Scientist: The target is a DUF3592 domain-containing protein from Pseudomonas.

Target sequence: MLTLKNLFYVLVFGGVMYVGIQQALEMGDSREWPTTEGVITASHITSSHKTSTEKGWHGNRYQYEVRVQYAYEVDGVSYSGNRLRIRPKNHSSEKNAQRELAEYPLGQRVRVYYNPKEPERSLLKHI

Starting minibinder: SDDYDDNKKYFKFQKKLAKILLILMIKNLREQVPDEEEVEEISSILIKPYRFFNKVIDYYVLPQ

Folding the sequences together gives this model.
């Protein structure tokens, strides 16, 4: 009889490998993606607590993520995207997040890397 | 760059995590299944996709 522990390990094992494979495949594939010009339509920093925020006065550590929205066209069709990278990056310092945010002010023209087979799938940094 | 190095660290962690989980599953299997031939057969089912996962990561992310 399978235990809950065995089922949990199999699911986590499979999930970790699935996510890793998909991310690695897209990272390799995106190196060859074509580009188009886009424009930043929104950008901001979101913050979140990563440790026990309600458990004590030491729980005030934050992580900071730069979030963007951008618009672009491929073959006359309009698209929007919200991906800086393959894998989201959380900054431990608000100053570092602000530095990255400064690259993407509203109205900034940006190079958009898009999947030619699925142009709705795109990113701004193909690392 | 910092983004490139962060990606390499992340995927190295992913490989290590998958390896730890595989080791735990095989250990747990040996504790529950007395027949070593059956243990090896089931372990093979788990090890093959793990090896594929490592090859994909090494090819696209961690080469050279």
């Amino acid at each position: 009889m399978l235990t809950l522990k065995n089922l949990f390990y199999v699911l986590v094992f499979g999930g970790v490998m699935y996510v890793g494979i998909q991310q690695a495949l897209e990272m390799g594939d995106s190196r060859e993606w074509p580009t188009t010009e886009g424009v930043i339509t929104a950008s901001h920093i979101t913050s979140s607590h990563k440790t026990s925020t309600e458990k004590g006065w030491h729980g005030n550590r934050y992580q900071y993520e730069v979030r963007v929205q951008y618009a672009y066209e491929v073959d006359g069709v309009s698209y929007s995207g919200n991906r800086l990278r393959i894998r989201p990056k959380n900054h431990s310092s608000e100053k570092n997040a602000q530095r990255e945010l400064a690259e993407y002010p509203l109205g900034q023209r940006v190079r958009v890397y898009y999947n030619p087979k699925e142009p709705e799938r795109s990113l701004l940094k193909h690392i | 760059s910092d983004d490139y190095d962060d990606n390499k660290k992340y995927f190295k962690f992913q490989k290590k995590l998958a390896k730890i989980l595989l080791i735990l599953m095989i250990k747990n299997l040996r504790e529950q299944v007395p027949d070593e031939e059956e243990v090896e057969e089931i372990s093979s089912i788990l090890i093959k996709p793990y090896r594929f996962f490592n090859k994909v990561i090494d090819y696209y992310v961690l080469p050279q």

Colleague: Every structure and binding outcome here comes from prediction, with nothing measured.

Scientist: What happens in the first round, with p.Asp6Asn/p.Tyr10Arg/p.Phe11Leu in the binder's first helix?

Colleague: Predicted binding is reduced. Neutral Asn6 loses the salt bridge to target Lys89, and Arg10 only grazes target Gln23, where tyrosine made a hydrogen bond. Leu11 keeps phenylalanine's partners, but the binder shifts and its Asp3 loses salt bridges to target Arg85 and Lys89.

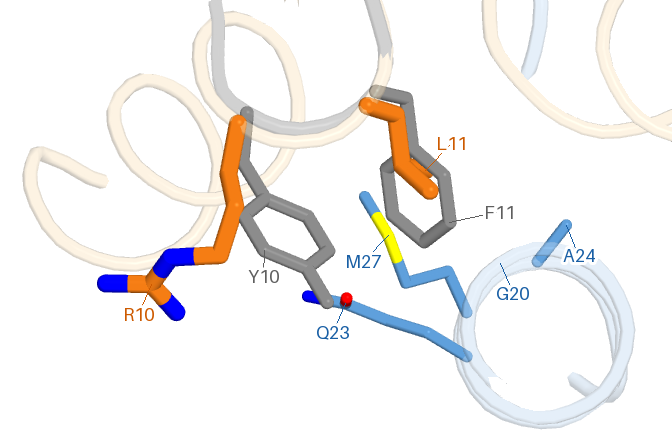
Replacements p.Tyr10Arg/p.Phe11Leu near target Gly20, Gln23, Ala24 and Met27, with the old binder overlaid on the new pose, old side chains gray, new ones orange and target residues blue. In every panel, a dashed line is a polar contact in that particular model; some don't hold up in repeat predictions, and the text doesn't count them.

Scientist: What about p.Leu21Phe/p.Leu24Phe/p.Phe53Ile/p.Tyr60Thr, across both helices?

Colleague: That is computed to be strongly unfavorable. In the starting design, Leu21 rests against target Val12 and Phe13, Phe53 against target Met17, Gly20 and Ile21, and Tyr60 against target Ala24, Leu25 and Gly28. The variant cannot be placed reliably, so disruption of this nonpolar fit is only an inference.

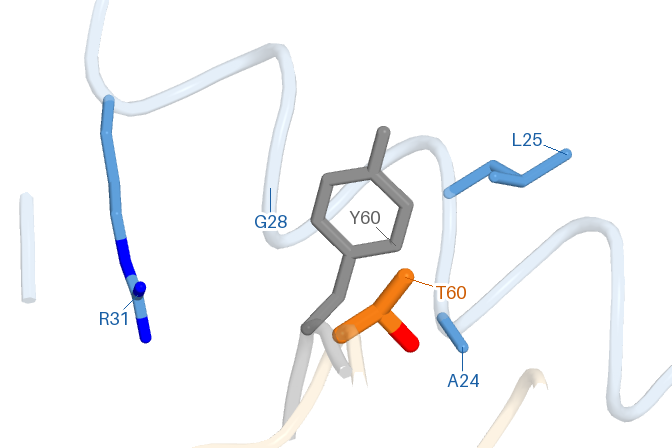
Replacement p.Tyr60Thr beside target Ala24, Leu25, Gly28 and Arg31.

Scientist: And p.Tyr10Phe/p.Gln14Leu/p.Asn28Asp/p.Gln32Glu, along the first helix?

Colleague: Predicted binding is essentially unchanged, so the starting design remains the current lead. Hydrogen bonds to target Gln23 and Asn6 disappear, as does binder Asp6's salt bridge. Meanwhile Leu14 settles against target Val16 and Asp28 pairs with target Lys5, so gains may offset losses.

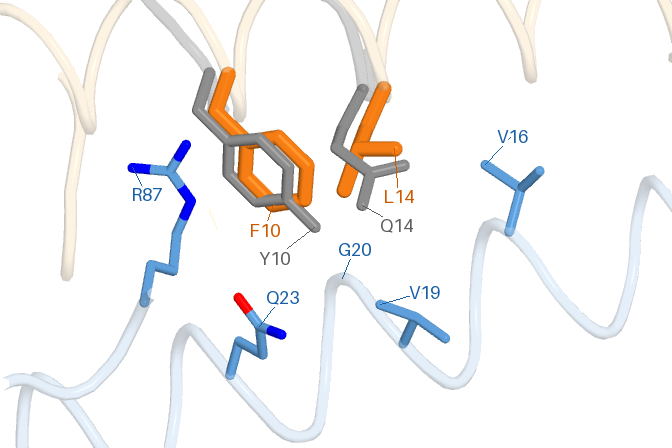
Replacements p.Tyr10Phe/p.Gln14Leu with target Val16, Gln23 and Arg87.

Scientist: How does p.Tyr10Val/p.Met25Tyr/p.Val61Trp fare?

Colleague: Predicted binding is greatly reduced, and no dependable arrangement emerges. Flexible Met25 originally lies among target Tyr9, Val10 and Phe13, and Val61 against target Ala24 and Met27. Bulky rings may fit poorly there, while Val10 lacks tyrosine's hydrogen-bonding hydroxyl.

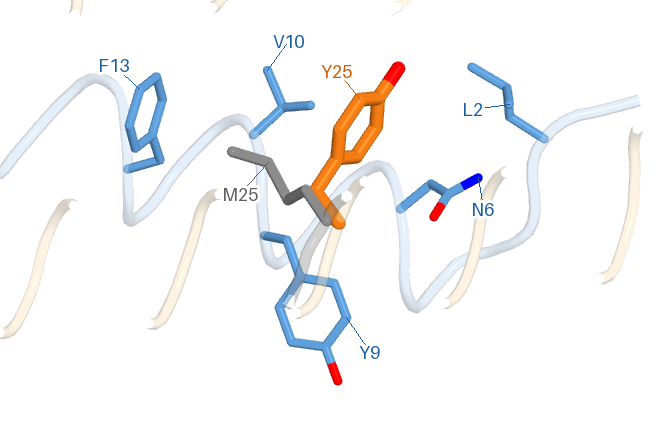
Replacement p.Met25Tyr near target Tyr9, Val10 and Phe13.

Scientist: What does p.Tyr10His/p.Phe11Ser/p.Tyr60Thr do?

Colleague: It is computed to be unfavorable. His10 loses the hydrogen bond to target Gln23, and Ser11 trades phenylalanine's packing for a hydrogen bond to target Arg87. Thr60 retains only target Ala24. The new polar contacts apparently do not repay the lost packing.

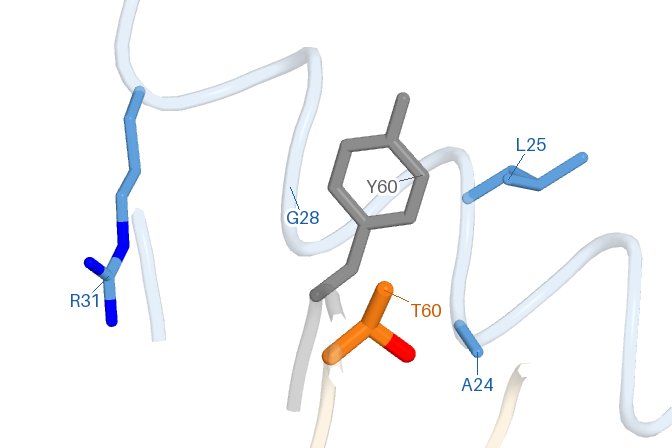
Replacement p.Tyr60Thr with target Ala24, Leu25, Gly28 and Arg31.

Scientist: And p.Ala18Phe alone, midway along the first helix?

Colleague: Predicted binding is sharply reduced. Alanine only brushes target Phe13, Val16 and Met17, whereas phenylalanine presses against them. However, binder Phe11, Leu17 and Tyr50 lose their respective contacts with target Gly20, Val16 and Phe13. The large ring may wedge the surrounding surfaces apart.

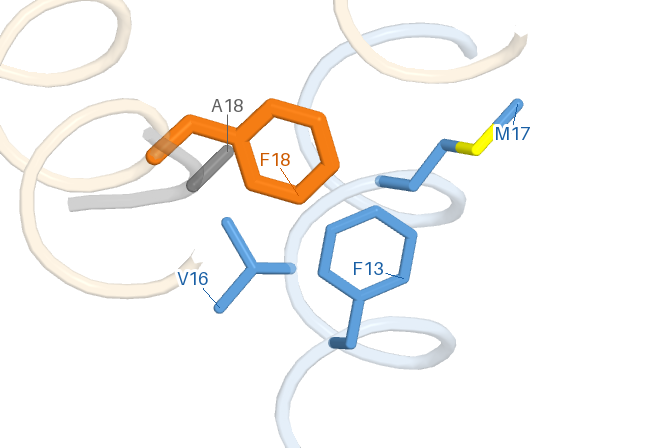
Replacement p.Ala18Phe among target Phe13, Val16 and Met17.

Scientist: What comes of p.Asp3Tyr/p.Asn7Asp/p.Phe11Ile/p.Met25Tyr?

Colleague: This round is computed to be highly unfavorable, leaving the new contacts uncertain. Tyr3 lacks the charge that pairs Asp3 with target Arg85 and Lys89. The other replacements alter side chains that meet target Met27 and Phe13, so no single cause stands out.

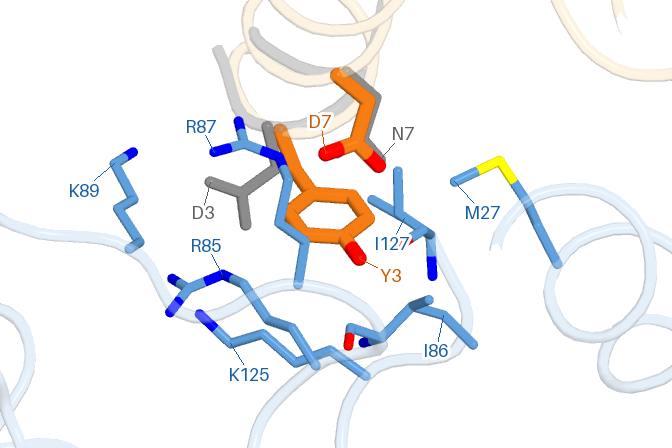
Replacements p.Asp3Tyr/p.Asn7Asp, overlaid on the earlier pose, near target Met27, Arg85, Arg87 and Lys89.

Scientist: How about p.Leu22Pro/p.Leu24Phe/p.Phe53Tyr?

Colleague: Predicted binding is much reduced, with no trustworthy model of the complex. Leu22 originally touches target Phe13, and proline could distort its helix. Tyr53 adds a hydroxyl where phenylalanine meets the target's nonpolar Met17 and Ile21. Either could contribute.

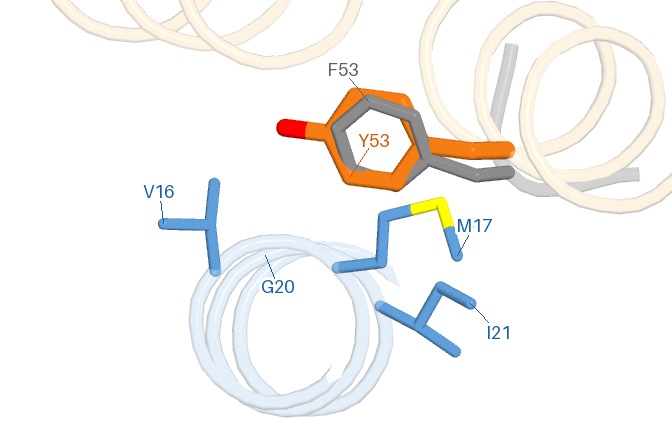
Replacement p.Phe53Tyr beside target Val16, Met17, Gly20 and Ile21.

Scientist: What about p.Phe11Tyr by itself?

Colleague: It is computed to be unfavorable. Phenylalanine spans target Gly20, Gln23, Ala24 and Met27, while tyrosine keeps only Gln23, to which it hydrogen-bonds. Binder Asn7 also loses target Met27. The hydroxyl may draw the ring away from its largely nonpolar seat.

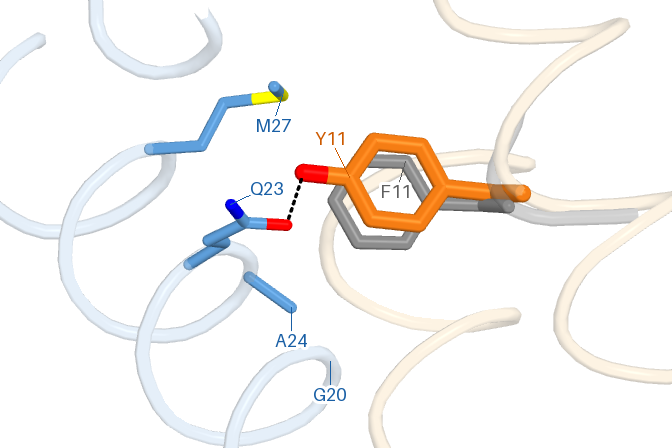
Replacement p.Phe11Tyr with target Gly20, Gln23, Ala24 and Met27.

Scientist: And p.Asp3Thr/p.Asn28Gln/p.Tyr60Ile?

Colleague: Predicted binding is severely reduced. The replacements remove Asp3's charge, lengthen a side chain that hydrogen-bonds to target Asn6, and take away the ring covering target Ala24, Leu25 and Gly28. The variant's placement is too uncertain to show what happens to these contacts.

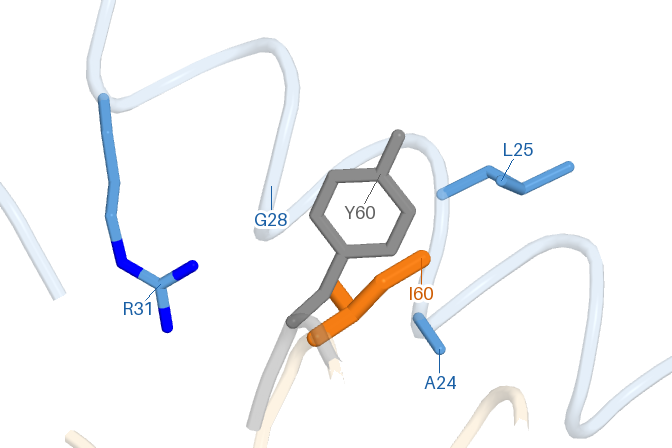
Replacement p.Tyr60Ile near target Ala24, Leu25, Gly28 and Arg31.

Scientist: Where does p.Gln14Tyr/p.Leu46Trp/p.Tyr50Phe/p.Phe52Val land?

Colleague: Against the current lead, it is computed to be unfavorable. Tyr14 gains packing against target Val16, Val19 and Gly20, Trp46 reaches target Val10, and Phe50 keeps tyrosine's partners. But the shorter Val52 loses target Ile21, and binder Phe11 and Val56 lose target Gly20 and Leu25, respectively. Those losses may outweigh the gains.

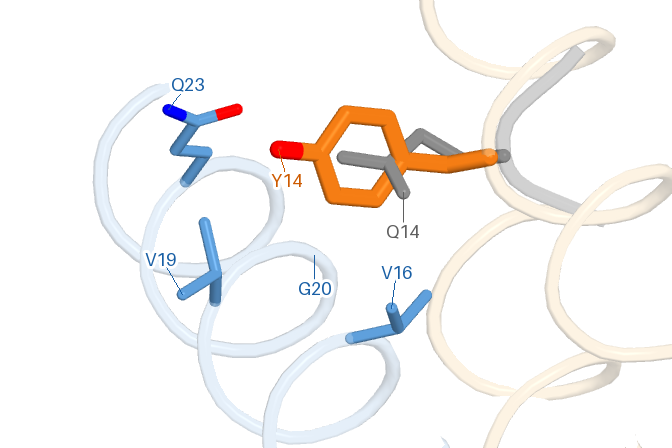
Replacement p.Gln14Tyr beside target Val16, Val19, Gly20 and Gln23.

Scientist: What follows from p.Asn7Trp/p.Leu21Tyr/p.Ile57Tyr/p.Tyr60Phe?

Colleague: Predicted binding is greatly reduced. Larger rings replace Asn7, Leu21 and Ile57, which sit by target Met27, Phe13 and Ala24, respectively, while position 60 loses its hydroxyl. Crowding is plausible, but there is no reliable structure to confirm it.

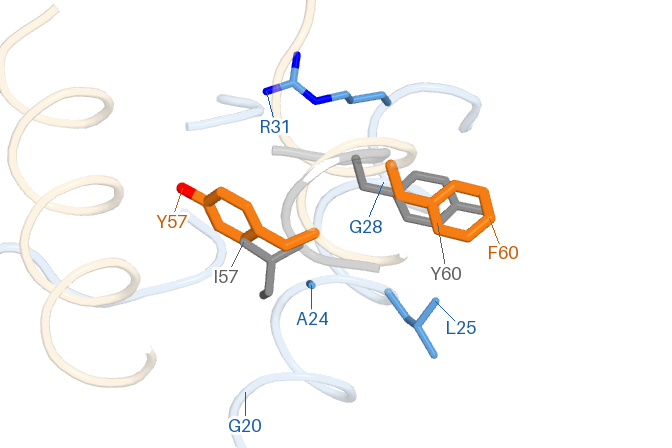
Replacements p.Ile57Tyr/p.Tyr60Phe near target Gly20, Ala24, Leu25 and Gly28.

Scientist: And p.Tyr4Glu, near the start of the first helix?

Colleague: Predicted binding is improved, and this becomes the current lead. Both side chains lean on target Ile127, so the contacts don't explain it. The added negative charge may suit the target's nearby Arg85 and Lys89, although Glu4 forms no salt bridge.

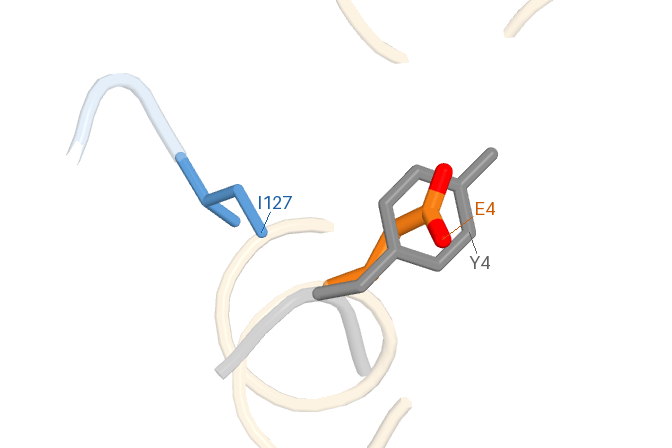
Replacement p.Tyr4Glu beside target Ile127.

Scientist: On that background, what does p.Asp5Glu/p.Gln14Leu/p.Val56Ile do?

Colleague: The set is computed to be favorable and is carried forward. Contacts hardly change: position 5 has no lasting partner, Leu14 only skims target Val16, Gly20 and Gln23, and Ile56 keeps target Ile21 and Leu25. Extra nonpolar surface may help, but no replacement can be credited alone.

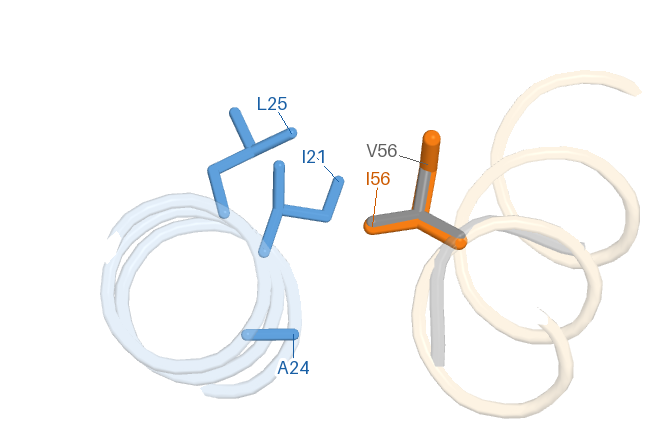
Replacement p.Val56Ile with target Ile21, Ala24 and Leu25.

Scientist: How does p.Asn7Asp/p.Tyr10Phe/p.Leu21Thr/p.Phe53His compare?

Colleague: Predicted binding is sharply reduced. Asp7 turns the current lead's hydrogen bond with target Arg87 into a salt bridge, but Phe10 loses target Gln23. Thr21 exchanges target Val12 for Tyr9, and His53 keeps phenylalanine's neighbors. Burying these two more polar side chains against nonpolar surface may be costly.

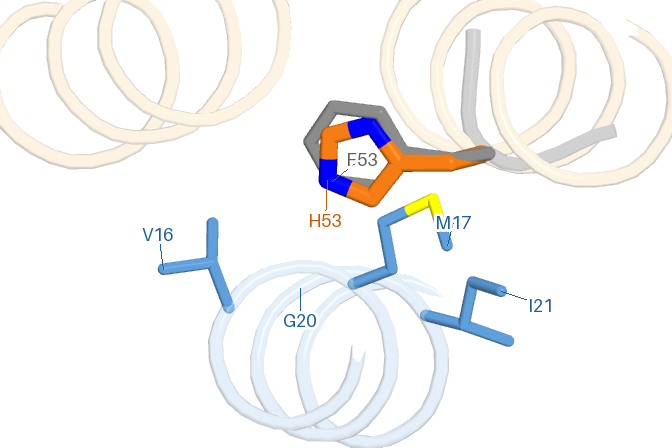
Replacement p.Phe53His among target Val16, Met17, Gly20 and Ile21.

Scientist: What about p.Leu14Met/p.Leu17Met/p.Tyr60Leu?

Colleague: That combination is computed to be strongly unfavorable. Met14 gains packing against target Val16 and Val19, and binder Met17 keeps target Val16. Leu60 preserves the backbone hydrogen bond to target Arg31 but loses target Gly28, while binder Ile56 loses target Leu25. Leucine may cover the flat glycine surface less well than tyrosine.

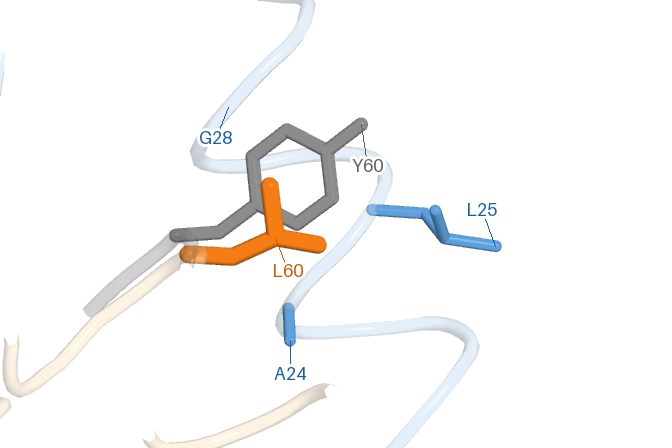
Replacement p.Tyr60Leu beside target Ala24, Leu25 and Gly28.

Scientist: And p.Leu46Tyr/p.Phe53Asp/p.Tyr60Ile, all in the second helix?

Colleague: Predicted binding is much reduced, and the binder has no dependable placement. Asp53 puts a charge where phenylalanine lies against target Met17 and Ile21, probably an expensive burial. Losing Tyr60's ring or enlarging Leu46 near target Phe13 could also matter.

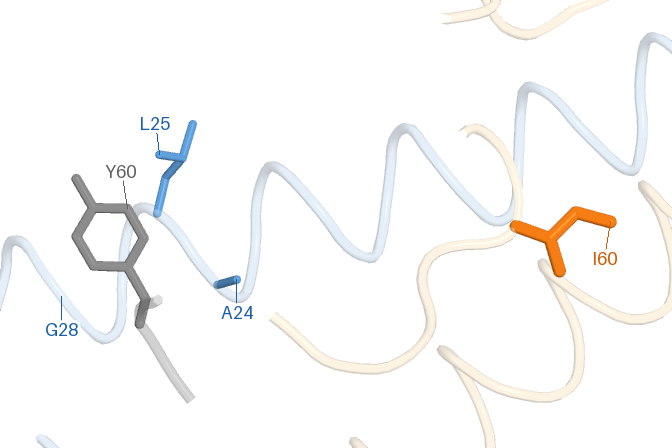
Replacement p.Tyr60Ile, overlaid on the earlier pose, near target Ala24, Leu25 and Gly28.

Scientist: What happens with p.Ala18Ile/p.Glu41Lys/p.Arg51Lys/p.Tyr59Lys?

Colleague: Predicted binding is improved, making this the current lead. Ile18 nestles against target Phe13, Val16 and Met17, which alanine scarcely reaches. Binder Leu14 takes over target Val16 from Leu17, Asp6 switches from target Lys89 to Arg87, and Tyr10 loses packing against target Gln23. Isoleucine may fill a space too tight for phenylalanine. The lysines make no lasting target contact, but their effect cannot be separated out.

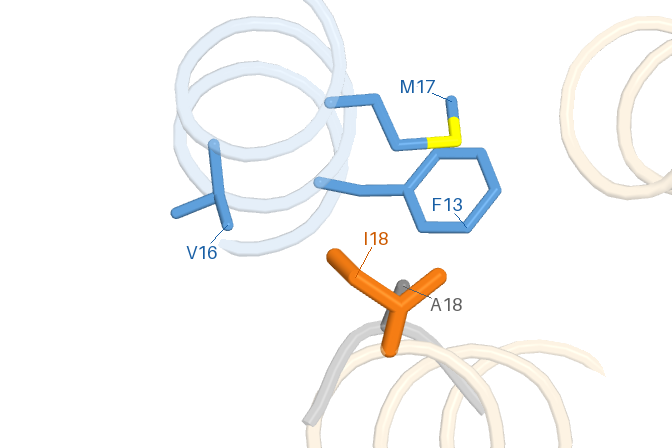
Replacement p.Ala18Ile among target Phe13, Val16 and Met17.

Scientist: Which design is best overall?

Colleague: The one carrying p.Tyr4Glu/p.Asp5Glu/p.Gln14Leu/p.Ala18Ile/p.Glu41Lys/p.Arg51Lys/p.Val56Ile/p.Tyr59Lys. Its predicted binding is greatly improved over the start, and its interface is modelled with confidence.

Final sequence: SDDEEDNKKYFKFLKKLIKILLILMIKNLREQVPDEEEVEKISSILIKPYKFFNKIIDKYVLPQ

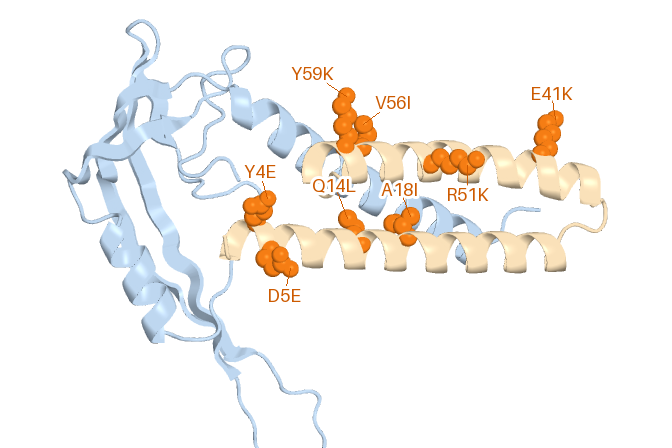
The whole final complex, with the target pale blue, the binder pale orange and side chains that differ from the start as orange spheres.

Scientist: So what does this target want from a binder?

Colleague: The predictions favor two helices that closely cover the target's nonpolar helical face. Binder Ile18, Leu21, Leu22 and Met25 surround target Phe13, Leu14 meets target Val16, and Phe52, Phe53 and Ile56 gather around target Ile21. Phe11 lies over target Gly20 and Met27, and Tyr60 over target Ala24, Leu25 and Gly28. Most of these preferences rest on grouped replacements, so they are tentative individually.

At the polar edge, the predictions favor an acidic start to the first helix: Glu4 beside target Ile127, Asp3 pairing with target Arg85, Lys89 and Lys125, and Asp6 with target Arg87. Binder Asn7, Tyr10 and Gln32 supply hydrogen bonds to target Arg87, Gln23 and Asn6, respectively.

They argue against phenylalanine at binder position 18 and tyrosine at 11 and, less directly, against polar side chains at 21 or 53 and replacing Tyr60. A new contact appears to be worth little when it displaces the packing around it.